Client: The target is a probable nicotinate-nucleotide adenylyltransferase from the Patescibacteria group: MKIVLFGGAFDPPHLGHQHITQILLNQQIADEVWYVPTKEHPFSKSMSPVVHRLAMLKLIINNPRIKIEKYELEKGGISYSRDTLDYLSNKYPQHSFAWIIGSDNLPDFHKWGDSQGRDYQDLLDHYRFYVYPRKNFALKPLYKNMIPLEQMKEIEVSSTVVRQNVKQSQPITKLVDPLVKEYIHTHHLYVE

My starting design is this 64-residue minibinder: MKRKDLYKKYEDDPFMSFLLRLLDRYVENGQFEEALEKLQQHRSNISDEDFERIKFFVKIERSQ

Backbone model:
């Protein structure tokens, strides 16, 4: 099967994540989409406890073609997409794995590497990347083996905006799934 | 196992605790088909034993 890995903090998951996932499945780009929640954030900001991020991901999964892959949570340390792709490809030789990223990752993609010192060019020699358009970030630069999703509308929603709106008592009804909204309020997430 | 024992069993599981409260709210509001649909949607996150027990509780409440 063709599996597309969707990495992120999912803090919280939002309607943008769900829309991108639906496009990947409906356009048969992926047979399954696996959410890959990260343990560590690259910019040193606090993240909600893993148990809450996982709970919210479970609440939005309504299709057996969508799964949660916990490798990065269980491995510990810094997570590199190459290490996750290599691990999963060896564990599931019957599947082909690709990664999806937002266009906001493109300016710094040349800095991507792995735990063995292999660089972003080696990564793209071995694995396909899909790129979804994010508002204010052009679909550039595009490297070999990157496939832009040019046909979809730019993603405007972000977890940062959701968290800011909760902190400021602003509505999030159009930003997240209703059950995610209820979960956030029930557990008093993002109020600080 | 009683309903209250399920809450105790899952008191440290935020997903299951949330799901159980959601299902109880559907049942209290007479939304039995919504409760069963939501339970089925999360089938893979629930043990066979607990799934059948929760399903039974919803069906008993519906028949009253």
């Amino acid at each position: 099967m063709k599996i597309v890995l969707f990495g992120g903090a999912f803090d919280p998951p939002h309607l943008g994540h769900q829309h991108i996932t639906q496009i990947l499945l409906n356009q048969q780009i992926a047979d399954e989409v696996w959410y890959v929640p990260t343990k560590e954030h690259p910019f040193s900001k606090s993240m909600s406890p893993v148990v809450h991020r996982l709970a919210m991901l479970k609440l939005i999964i309504n299709n057996p073609r969508i799964k949660i892959e916990k490798y990065e949570l269980e491995k510990g340390g810094i997570s590199y997409s190459r290490d996750t792709l290599d691990y999963l490809s060896n564990k599931y030789p019957q599947h082909s794995f690709a990664w999806i990223i937002g266009s906001d990752n493109l300016p710094d993609f040349h800095k991507w590497g792995d735990s063995q010192g292999r660089d972003y060019q080696d990564l793209l020699d071995h694995y396909r990347f899909y790129v979804y358009p994010r508002k204010n970030f052009a679909l550039k630069p595009l490297y070999k083996n990157m496939i832009p999703l040019e046909q979809m509308k730019e993603i405007e929603v972000s977890s940062t905006v959701v968290r800011q709106n909760v902190k400021q008592s602003q509505p999030i009804t159009k930003l997240v799934d209703p059950l995610v909204k209820e979960y956030i309020h029930t557990h008093h997430l993002y109020v600080e | 196992m009683k309903r209250k024992d399920l809450y105790k069993k899952y008191e440290d599981d935020p997903f299951m605790s949330f799901l159980l409260r959601l299902l109880d709210r559907y049942v209290e509001n007479g939304q039995f088909e919504e409760a069963l649909e939501k339970l089925q949607q999360h089938r893979s996150n629930i043990s066979d034993e607990d799934f059948e027990r929760i399903k039974f509780f919803v069906k008993i409440e519906r028949s009253q």

How does it sit?

Consultant: Every structure and verdict here comes from computation, with no affinity measured. On binder helix 2, P14 meets the target's V51, H52 and Y183; F15 its A55, K58 and L59; and F18 its L59, E182 and Y183. Binder L22 rests against target L179, and R25 forms a salt bridge with target E182. From helix 3, K38, Q41, H42 and N45 reach the target's L179, N62, L59 and K58, respectively.

Client: What about P14A, L22Q and Q41R, at the contacts with target V51, L179 and N62?

Consultant: That scores below the start, which remains the working design. The model cannot place the variant reliably. A polar glutamine may suit greasy L179 poorly, but the changes cannot be separated.

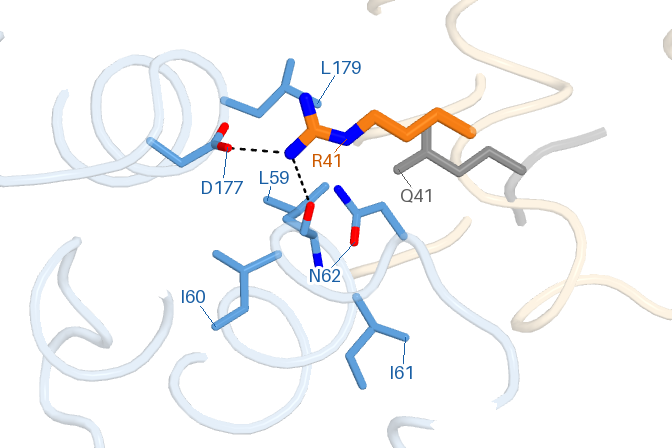
Q41R near target I61 and N62, with the old side chain gray, the new one orange and target residues blue. Dashes in these pictures mark polar contacts in a single prediction; some don't hold up in repeat predictions, and the text doesn't count them.

Client: And L22V alone, shortening the side chain against target L179?

Consultant: It is predicted to improve binding greatly and becomes the working design. Valine still meets L179. Binder H42 and N45 gain hydrogen bonds to the target backbone at L59 and K58, while P14 loses target H52. The smaller hydrophobe probably lets the helices settle closer.

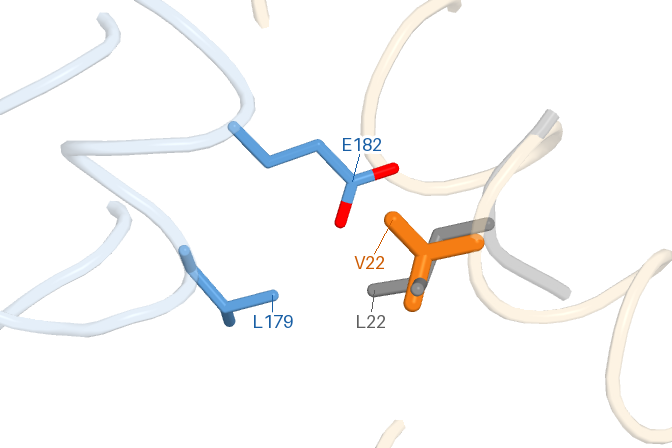
L22V beside target L179 and E182.

Client: F18 lies against target L59, E182 and Y183. What does F18A do?

Consultant: It scores far below the working design, with no dependable placement. A methyl group presumably leaves empty the space the ring fills.

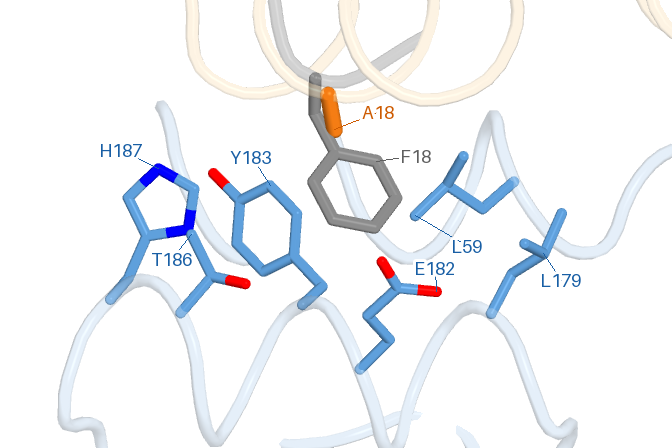
F18A overlaid on the earlier pose, near target L59, E182 and Y183.

Client: Binder R62, on helix 4, has no lasting target contact. What about R62K?

Consultant: Predicted to be harmless, though no gain, so R62 stays. Lysine keeps the charge and makes no lasting contact either. Binder H42's hydrogen bond disappears, with no evident cost.

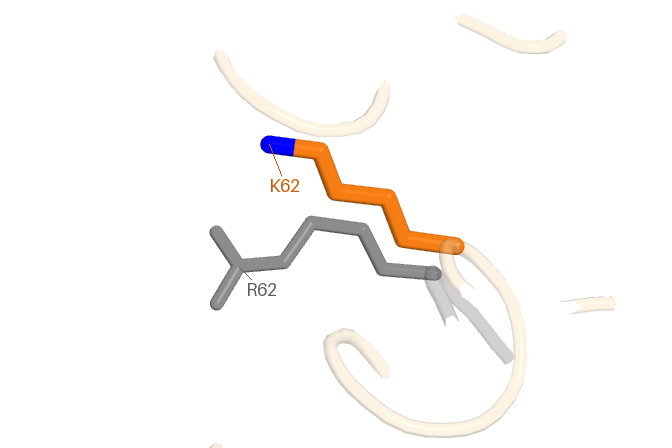
R62K, with no target residue close enough to draw.

Client: Next, P14Q, R21K and R25E. The old residues touch target V51, graze T186 and pair with E182, respectively.

Consultant: By the model, that variant is far less likely to bind. Q14 keeps V51 and hydrogen-bonds to target H187, K21 loses contact, and E25 sits near E182. Trading a salt bridge for repulsion is a plausible cause, though not isolated.

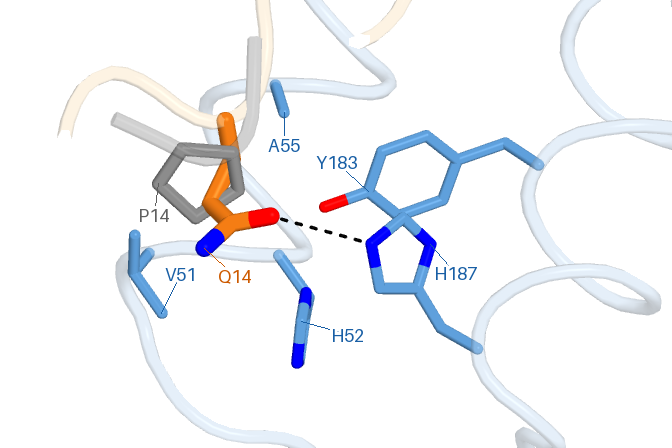
P14Q near target V51 and H187.

Client: What about P14Q with Q41M and S44K? Besides P14 on target V51, Q41 brushes target I61 and N62, and S44 brushes I61.

Consultant: It is far inferior by the score, and its position is uncertain. Longer side chains might crowd the interface, but no single change can be blamed.

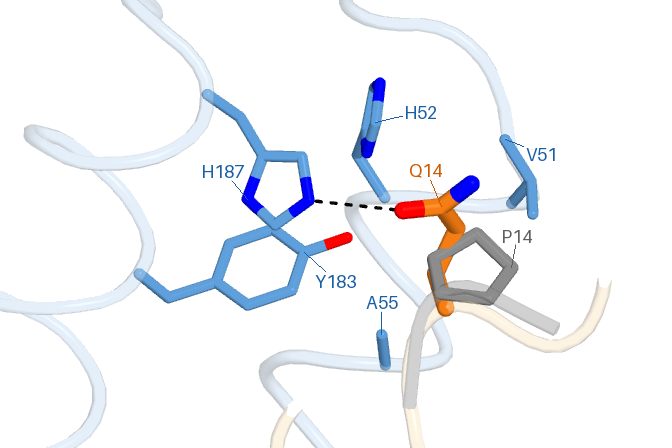
P14Q beside target V51, H52 and Y183.

Client: Take P14E, S44D and N45D. P14 meets target V51, S44 skims I61, and N45 lies against K58 and bonds to its backbone.

Consultant: These are predicted to impair binding severely, leaving no trustworthy arrangement. Aspartate lacks asparagine's hydrogen-bond donor, and acids may be costly beside hydrophobic V51 and I61.

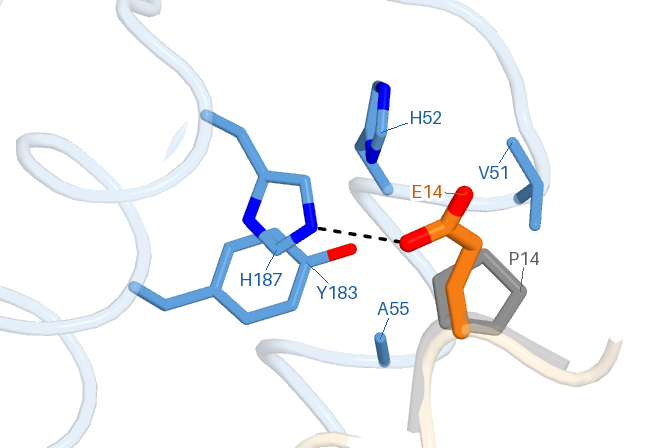
P14E near target V51, A55 and Y183.

Client: And P14A by itself, at the contact with target V51?

Consultant: It scores about level, so proline stays. Alanine lightly touches target V51, A55 and Y183. The proline ring seems dispensable, which points to L22Q or Q41R in the first step, though that used the starting design.

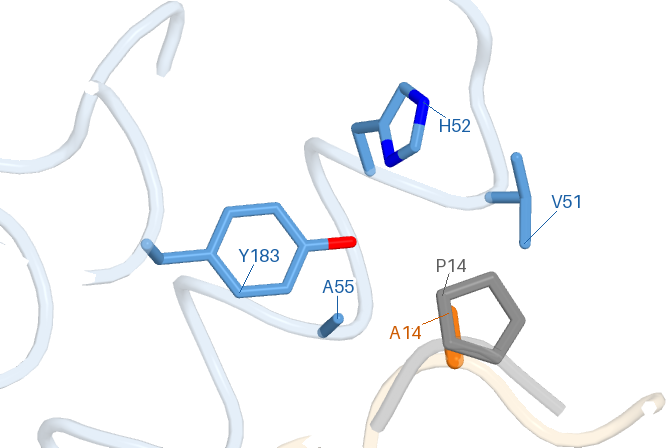
P14A near target V51, A55 and Y183.

Client: How does F18V fare, replacing the ring against target L59, E182 and Y183?

Consultant: Far below the working design, by the score, and without a credible docking. As with alanine, being hydrophobic appears insufficient without phenylalanine's reach.

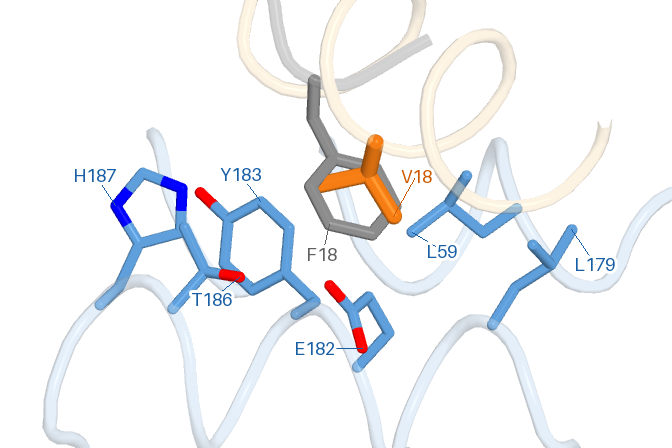
F18V among target L59, E182 and Y183.

Client: Consider F15K, F18D and Q41R. F15 covers target A55, K58 and L59, F18 adjoins it on L59, and Q41 grazes I61 and N62.

Consultant: The set is predicted to be very harmful, and no clear binding mode emerges. Charges replacing both rings probably spoil the hydrophobic contact, though their shares are unknown.

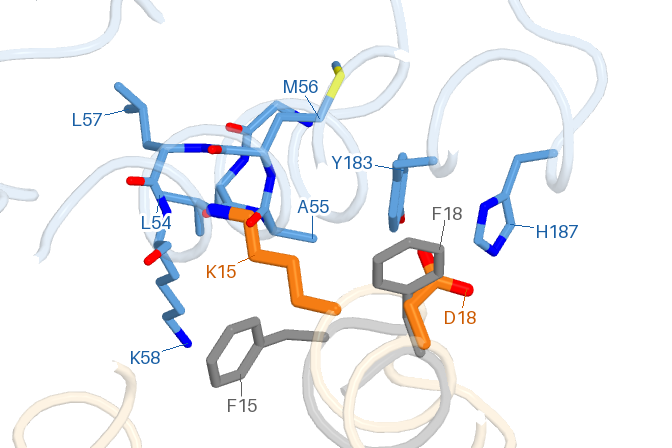
F18D and F15K overlaid on the earlier pose, near target A55, K58 and Y183.

Client: What of R21K, K38T and N45M? R21 and K38 just reach target T186 and L179, and N45 bonds to target K58's backbone.

Consultant: Together they score far below the working design. The model finds no settled placement, so contacts cannot tell us which change matters.

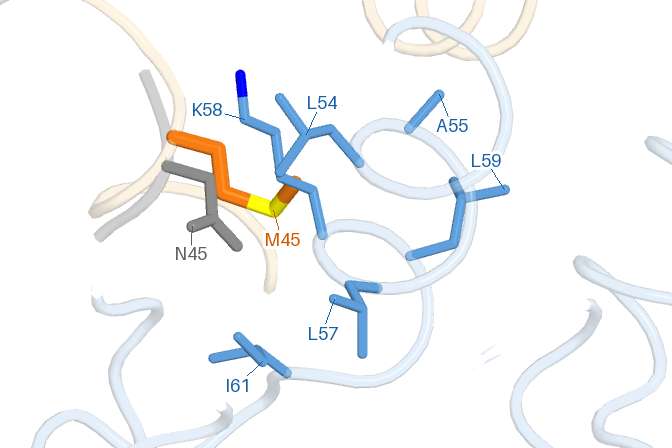
N45M overlaid on the earlier pose, near target K58 and I61.

Client: Now L20F, R21M and Q41K. L20 has no regular target contact, R21 skims target T186, and Q41 skims I61 and N62.

Consultant: This is superior by the score, and all three enter the working design. F20 stays off the target, M21 brushes target E182 and T186, and K41 lies against target N62. That firmer contact may help, but the credit belongs to the group.

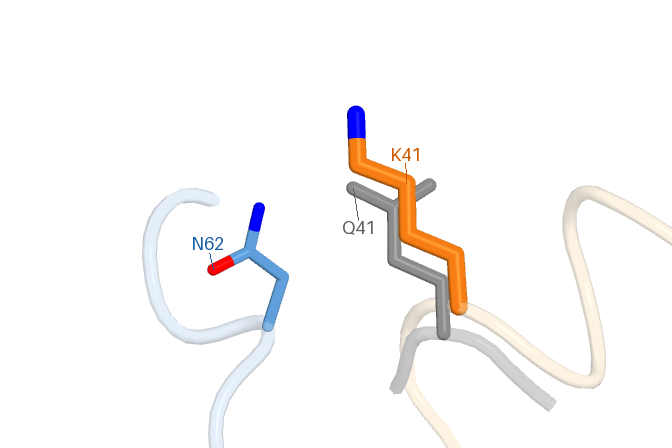
Q41K beside target N62.

Client: And N45M alone, replacing the residue bonded to target K58's backbone?

Consultant: The model makes it much more likely to bind, so it is carried forward. Methionine rests against target K58 and I61, and binder S44 now meets target P64. Flexible nonpolar contact apparently outweighs the lost hydrogen bond. The earlier drop with N45M may therefore reflect its companions or the different background.

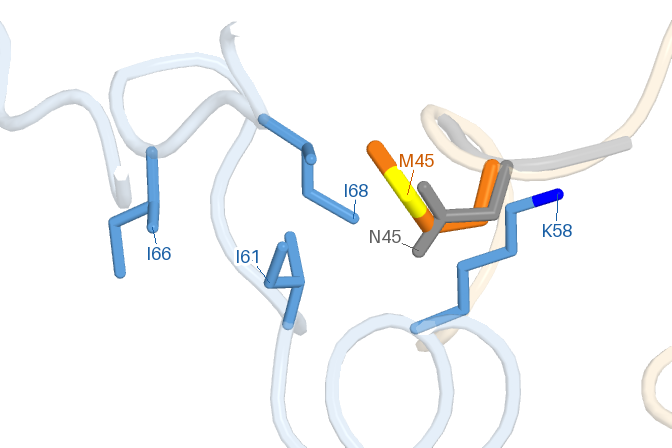
N45M near target K58, I61, I66 and I68.

Client: F18 now touches target L59, L179, E182 and Y183. What about F18K?

Consultant: It is predicted to impair binding sharply, with no reliable placement. Despite nearby E182, a charged chain seems a poor substitute for a broad ring among leucines.

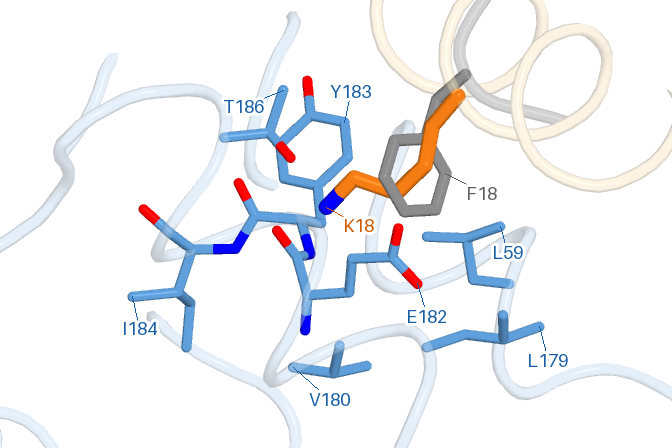
F18K overlaid on the earlier pose, near target L59, L179, E182 and Y183.

Client: And F15E, where the ring covers target A55, K58 and L59?

Consultant: Far inferior by the score, and the pose is unresolved. Glutamate could in principle pair with K58, but this spot seems to need nonpolar cover.

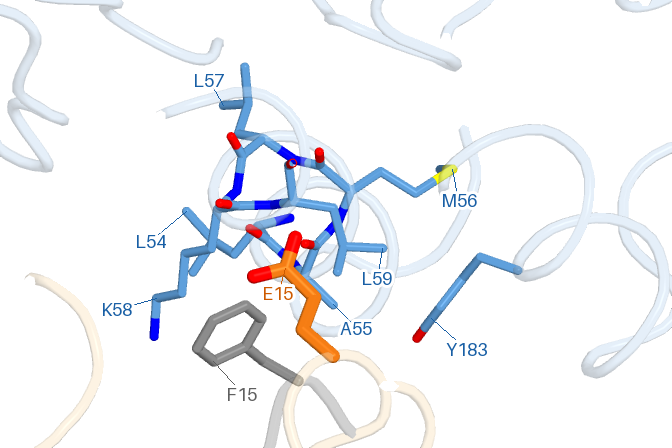
F15E overlaid on the earlier pose, near target A55, K58 and L59.

Client: M45 sits against target K58 and I61. What happens with M45F?

Consultant: That scores far below the working design. Phenylalanine keeps both partners and binder M21 meets target T186 more firmly, but S44 loses target P64. The rigid ring may displace helix 3, although the contacts hardly explain so large a drop.

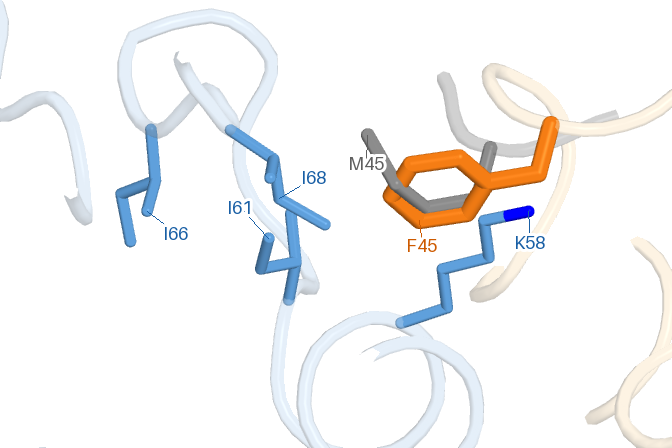
M45F near target K58, I61, I66 and I68.

Client: What about P14L, F15W and K38W? P14 grazes target V51, H52, A55 and Y183, F15 covers A55, K58 and L59, and K38 brushes L179.

Consultant: They are predicted to be very harmful together, and the model cannot seat the binder convincingly. All add bulk, so crowding is plausible, but no culprit is isolated.

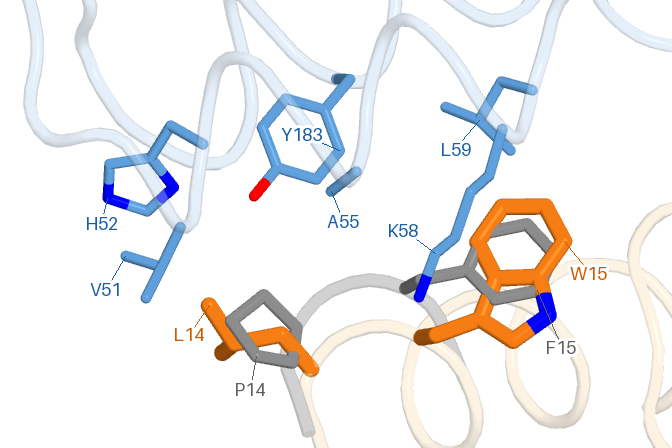
F15W and P14L overlaid on the earlier pose, near target V51, A55, L59 and Y183.

Client: Which design comes out best?

Consultant: The one carrying L20F, R21M, L22V, Q41K and N45M, which scores far above the start and has a confidently predicted interface: MKRKDLYKKYEDDPFMSFLFMVLDRYVENGQFEEALEKLQKHRSMISDEDFERIKFFVKIERSQ

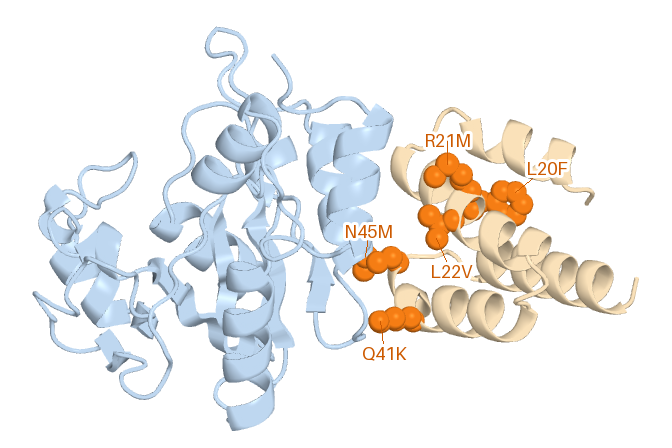
The final complex, with the target pale blue, the binder pale orange and side chains that differ from the start as orange spheres.

Client: So what does this target want from a binder?

Consultant: The predictions favor phenylalanines at binder positions 15 and 18, covering the target surface around A55, L59 and Y183. Beside them, they favor compact valine at 22 against target L179, and flexible methionine at 45 against target K58 and I61. The best design also has R25 paired with target E182, K41 against N62, H42 bonded to L59's backbone and S44 against P64, though none is tested alone. Position 14 tolerates alanine. The predictions argue against shrinking F18, putting a charge at 15 or 18, placing phenylalanine at 45 and, less certainly, setting an acid opposite target E182.